# Editing a minibinder against a clostridial VRR-NUC domain-containing protein

The starting design was a 74-residue minibinder that laid its β-sheet against a VRR-NUC domain-containing protein from Clostridia.

Target sequence: MPKKHFEPENKIEKWLNEQVRKLGGKSYKFISPGNPGVPDRIYLFPGGKVYFVELKRIIGKLSNVQVWQREQFRQMGVDVKVIYGMDQAKEFVKELKHEVCTTQLPSICNQ

Starting binder: QKYKFKYSNIPIGNDKYIYYAILLVRDKNGRNYVLPVAIDPDMSYKEIRKLAKRIAQKKFPGSELLMVFRAKLD

Computed backbone of the complex, before any changes:
Amino acid sequence: MPKKHFEPENKIEKWLNEQVRKLGGKSYKFISPGNPGVPDRIYLFPGGKVYFVELKRIIGKLSNVQVWQREQFRQMGVDVKVIYGMDQAKEFVKELKHEVCTTQLPSICNQ
Amino acid sequence: QKYKFKYSNIPIGNDKYIYYAILLVRDKNGRNYVLPVAIDPDMSYKEIRKLAKRIAQKKFPGSELLMVFRAKLD
Repeated sequence: MPKKHFEPENKIEKWLNEQVRKLGGKSYKFISPGNPGVPDRIYLFPGGKVYFVELKRIIGKLSNVQVWQREQFRQMGVDVKVIYGMDQAKEFVKELKHEVCTTQLPSICNQ
Repeated sequence: QKYKFKYSNIPIGNDKYIYYAILLVRDKNGRNYVLPVAIDPDMSYKEIRKLAKRIAQKKFPGSELLMVFRAKLD
């Protein structure tokens, strides 16, 4: 019967970027000739919270270079969030709302 | 264990620049900072790294520049 729906990566990205902006964040796209394996997105919030995000379709995988680069980030104490599909993107937005509520803008949480 | 980035004010209200270098800087006390710096899209990585080192030392004397990324605000 019906299989799990696979949202295109670009639609997940567009939706997620809009959610970030609604929460008061800024969305940046990496421009990285010569920096293989870096995440696609940087989200920056007031209060200095930074999220490095790699978006994948639900059946996607990190390339070997992406795995290596994520480890370089981890060694500096920077987590790269890998999001597989729309459901995980929605869970990430819930996490963002929680962080915003506990650190800066409690009024956003009551929406 | 959580990252604490001191940069609490994002440059808002003056969106005349699209291209940025995103600097990750660790001060002498181990605190991490994220500094978006407007750049000319024609700058080379070598030029960007020189600028980033200057800004990091000026803003945070004794700091370490951990990473520099090119990014587009969108």

The binder's third strand and tail paired with the target backbone, Arg70, Lys72 and Asp74 hydrogen-bonding to target Ile31, Lys29 and Ser27, respectively. Binder Tyr20, Ile22, Ala71 and Leu73 gathered around target Tyr28, while binder Leu24, Met67 and Phe69 covered a hydrophobic patch formed by target Phe52, Phe73 and Met76. All structures and effects on binding were computed, not measured.

## Round 1: p.Ile10Trp

With p.Ile10Trp, the binder was likely on par with the starting design, which remained the running best. Neither side chain at this loop position made a lasting target contact, so the extra bulk apparently went unused.

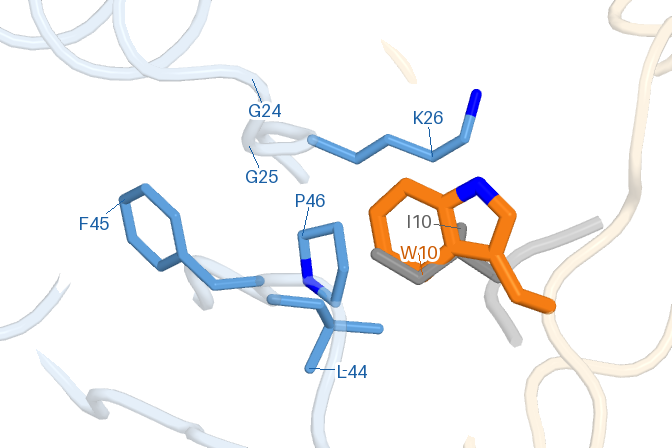
The p.Ile10Trp site, with the old side chain in gray, the new in orange, and target residues including Lys26, Leu44 and Phe45 in blue. Here and below, any dashes link polar atoms that lie close in one sampled model; the text follows the consensus of the predictions, so the two can differ.

## Round 2: p.Lys2Leu

In silico, p.Lys2Leu did not appreciably alter affinity and was left behind. Binder Lys2, in a loop, lay near the similarly charged target Lys49. Leucine removed that pairing but found no steady partner.

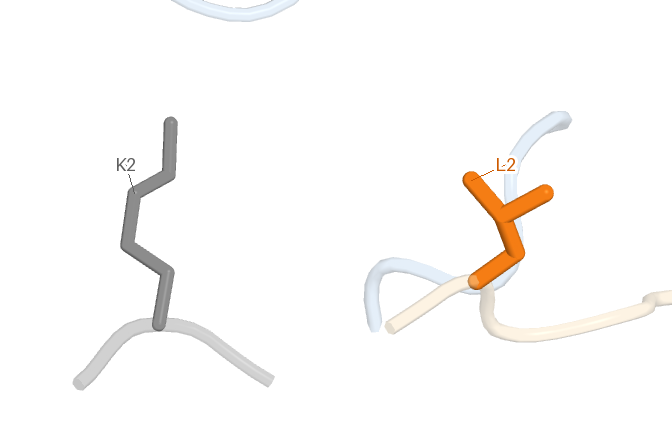
The p.Lys2Leu site, with the old binder overlaid on the new pose and no target residue close enough to draw.

## Round 3: p.Ile12Ala

Once p.Ile12Ala was introduced, predicted binding became neither tighter nor weaker, and the running best stood. The loop isoleucine had only grazed target Lys26, so alanine probably gave up little in losing that contact.

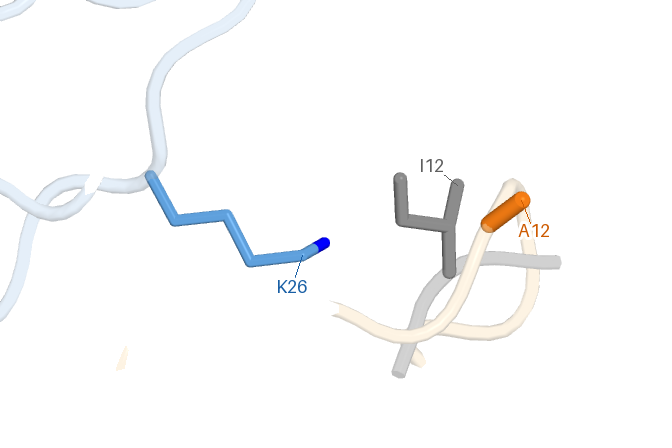
The p.Ile12Ala site beside target Lys26.

## Round 4: p.Lys2Gln

The p.Lys2Gln edit probably left modelled binding just as tight, and was not kept. Like leucine, glutamine removed the positive charge near target Lys49 without engaging the target, suggesting that any repulsion there cost little.

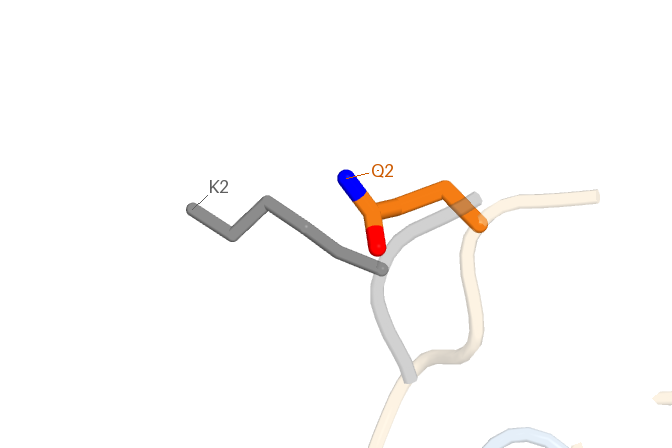
The p.Lys2Gln site, with the old binder superposed on the new pose and no target residue within drawing range.

## Round 5: p.Met67Arg

Modelling suggested that, upon p.Met67Arg, the binder gained affinity, making this the running best. On the third strand, methionine had rested against target Phe73 and Met76; arginine kept only Met76. Elsewhere, binder Pro36 picked up target Tyr28, while binder Ile22 and Lys72 lost their packing against target Ile42 and Ile31, respectively.

Arginine can bury its aliphatic stem and leave its charge in water, which may suit the rim of a hydrophobic patch. The contacts alone did not explain the gain.

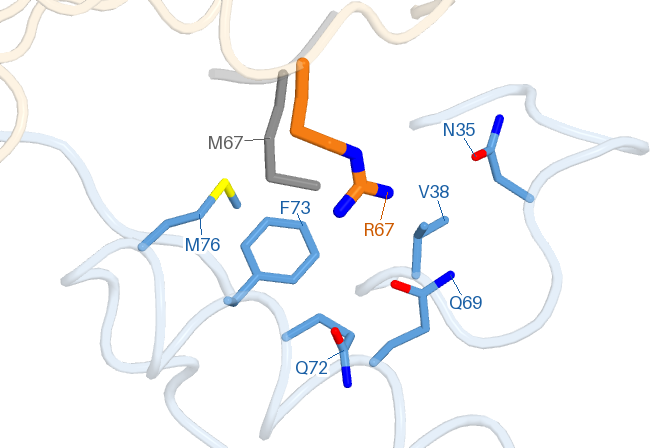
The p.Met67Arg site with target residues including Asn35, Phe73 and Met76.

## Round 6: p.Ile10Val

All told, the p.Ile10Val variant was predicted to bind no differently and was set aside. Valine, like isoleucine and tryptophan, had no stable hold on the target from this loop. Binder Val34 slipped off target Leu44 at no evident cost.

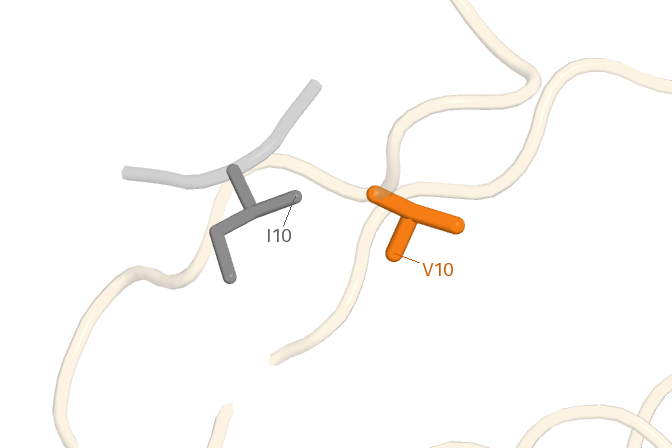
The p.Ile10Val site, with the old binder laid over the new pose and no target residue near enough to show.

## Round 7: p.Arg70Ile

With p.Arg70Ile, the design was predicted to be a poorer binder than the running best, so arginine stayed. Both residues packed against target Ile31 and paired with its backbone, and isoleucine added a backbone hydrogen bond to target Ser32.

The cost may have lain away from the third strand. Although other contacts formed, binder Tyr7 lost its backbone pairing with target Gly48, and both Tyr7 and binder Val34 left target Leu44.

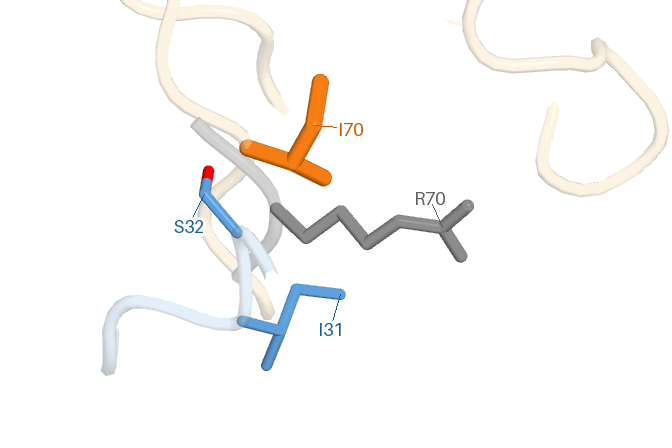
The p.Arg70Ile site with target Ile31 and Ser32.

## Round 8: p.Pro36Ile

In silico, p.Pro36Ile lowered affinity and was dropped. On the second strand, proline had touched target Tyr28 and Leu44, whereas isoleucine reached only Leu44. Amid other shifts, binder Phe5 lost target Val78 and binder Tyr7 lost target Gly48. A branched hydrophobe may have fitted this spot less well, unsettling the binder's N-terminal loop.

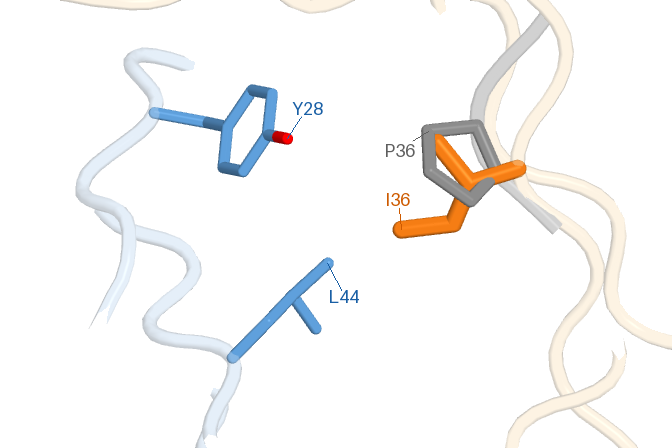
The p.Pro36Ile site with target Tyr28 and Leu44.

## Round 9: p.Ala71Trp

Once p.Ala71Trp was introduced, the design became a far weaker predicted binder and was discarded. Alanine had tucked against target Tyr28 and Phe30, midway along the paired third strand. The variant could not be placed reliably, so its contacts were unknown. Most plausibly, the indole was too large to let the backbones meet.

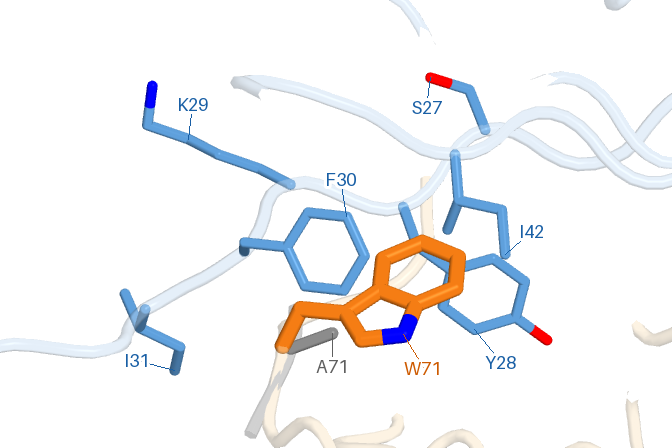
The p.Ala71Trp variant overlaid on the earlier design's pose, with target residues including Tyr28, Phe30 and Ile42.

## Round 10: p.Arg26Lys

The p.Arg26Lys edit probably left computed binding as tight as before, and arginine was retained. From the first strand it had hydrogen-bonded to the backbone of target Met76. The shorter lysine did not, but binder Asn32 took up a bond to that backbone, perhaps compensating.

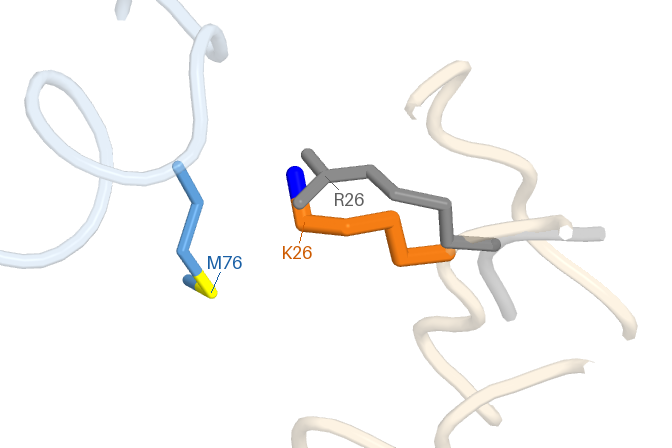
The p.Arg26Lys site beside target Met76.

## Round 11: p.Asp15Gln

Modelling suggested that the binder retained its affinity upon p.Asp15Gln, leaving the running best unchanged. Neutral glutamine gave up this loop's salt bridge to target Lys26, while binder Phe69 gained contact with target Asn35. The bridge seemed dispensable, as ion pairs competing with water often are.

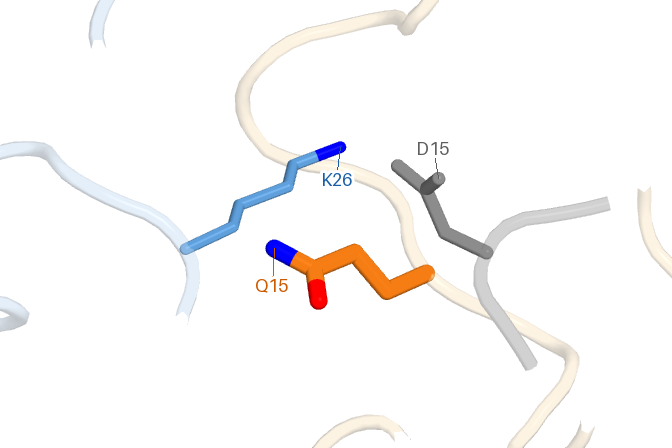
The p.Asp15Gln site beside target Lys26.

## Round 12: p.Pro36Asp, p.Met43Ile and p.Arg70Ile

All told, the variant combining p.Pro36Asp, p.Met43Ile and p.Arg70Ile was predicted to bind more strongly and became the running best. Binder Asp36 preserved proline's packing against target Tyr28 and Leu44, adding a hydrogen bond to Tyr28 and a salt bridge to target Lys26. Binder loop position 43 had no steady contact before or after, and Ile70 again held target Ile31 and added the bond to Ser32. Binder Phe5, Lys6 and Tyr7 gained contacts with target Met76, Gly48 and Lys26, respectively.

A carboxylate beside a lysine and a tyrosine was an attractive explanation, especially as p.Arg70Ile alone had fared worse. Still, the edits arrived together, and none could take individual credit.

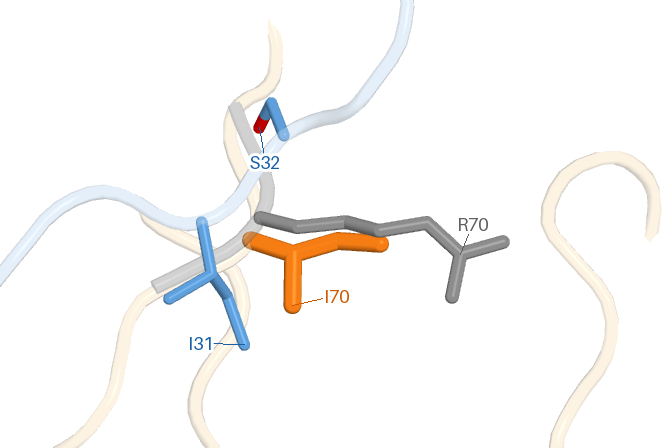
The p.Arg70Ile site in the combined variant, with target Ile31 and Ser32.

## Round 13: p.Ser8Ile

With p.Ser8Ile, the design was expected to be a better binder than the running best, and replaced it. Neither residue touched the target consistently, so the contacts offered no explanation. Conceivably, the β-branched isoleucine steadied the loop carrying binder Tyr7.

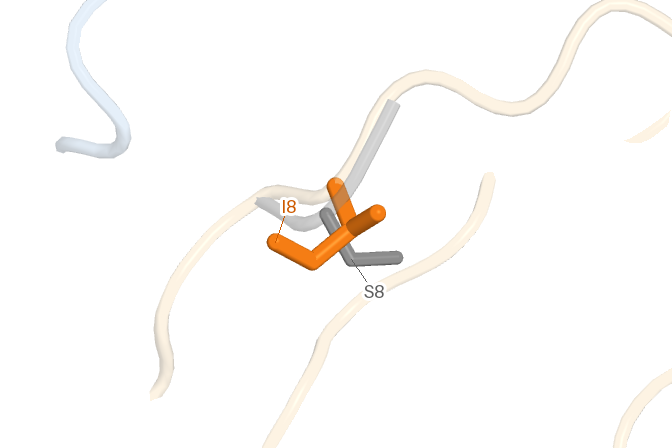
The p.Ser8Ile site, with no target residue close enough to draw.

## Round 14: p.Lys2Tyr, p.Tyr7Trp and p.Ile70Val

In silico, p.Lys2Tyr, p.Tyr7Trp and p.Ile70Val together lowered affinity, and none was kept. Binder Tyr2 still lay against target Gly77, without lysine's charge near target Arg74. Binder Val70 kept the backbone pairing with target Ile31 and packed against it.

Binder Trp7 retained tyrosine's contacts with target Leu44, Phe45 and Gly48 and added Pro46, but merely leaned on target Lys26 where tyrosine had hydrogen-bonded. Losing that bond may have mattered, though the edits' effects could not be separated.

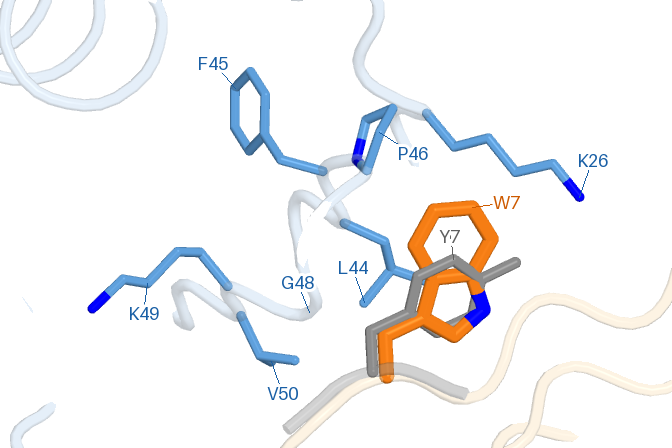
The p.Tyr7Trp site with target residues including Lys26, Leu44, Pro46 and Gly48.

## Round 15: p.Leu24Ile

Once p.Leu24Ile was introduced, predicted binding became weaker, so leucine stayed. From the first strand it had spanned target Phe52 and Met76, whereas isoleucine reached only Phe52, and the binder's N-terminal contacts rearranged. With hydrophobicity so similar, the position of the branch probably made the difference.

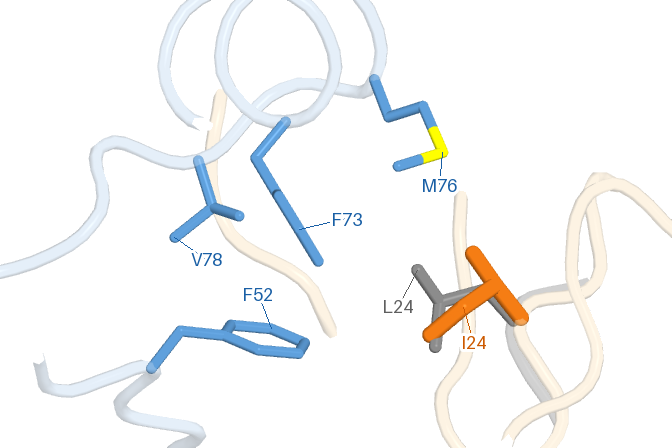
The p.Leu24Ile site with target Phe52, Phe73, Met76 and Val78.

## Round 16: p.Phe5Leu

The p.Phe5Leu edit probably left the modelled binder holding less tightly, and was not adopted. The loop phenylalanine had covered target Gly77 and Val78. Leucine kept Val78 but traded Gly77 for target Val50 and Phe52, while binder Leu24 lost Phe52. The new packing may thus have displaced a more useful contact.

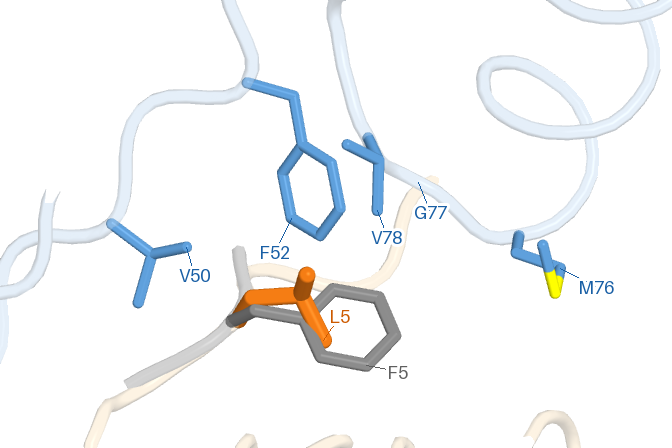
The p.Phe5Leu site with target residues including Val50, Phe52, Gly77 and Val78.

## The final design and what the target favored

The overall best emerged in round 13 and carried p.Ser8Ile, p.Pro36Asp, p.Met43Ile, p.Met67Arg and p.Arg70Ile. It was predicted to bind far better than the start, through a confidently modelled interface.

Final binder: QKYKFKYINIPIGNDKYIYYAILLVRDKNGRNYVLDVAIDPDISYKEIRKLAKRIAQKKFPGSELLRVFIAKLD

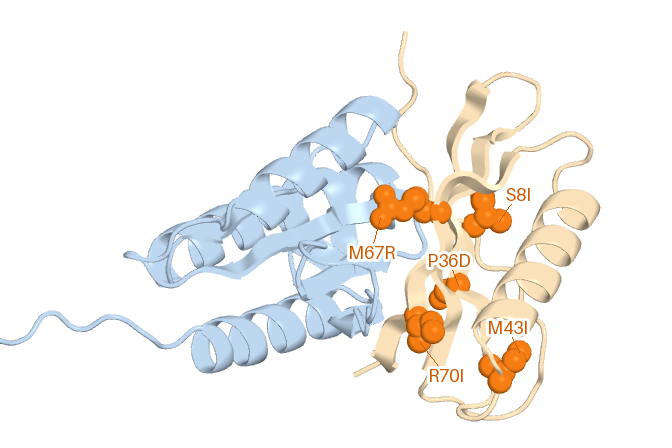
The final complex, with the target pale blue, the binder pale orange, and side chains differing from the start as orange spheres.

The predictions favored a binder whose residues 70 to 74 paired with the target backbone from Ser27 to Ile31, with a small alanine at 71 and Asp74 bridging to target Arg41. Hydrophobic side chains covered the adjoining surface: binder Tyr20, Ile22 and Leu73 on target Tyr28, Phe69 on target Phe30 and Phe73, Leu24 on target Phe52 and Met76, and Phe5 on target Gly77 and Val78.

They also favored binder Arg67, which in the final model hydrogen-bonded to target Asn35, and Ile8, for unclear reasons. Binder Asp36 and Tyr7 supplied polar partners for target Lys26, although neither was tested alone.

Single edits at binder positions 2, 10, 12, 15 and 26 made little predicted difference. The models argued against great bulk at 71, isoleucine at 24 or 36, leucine at 5, and isoleucine at 70 on its own.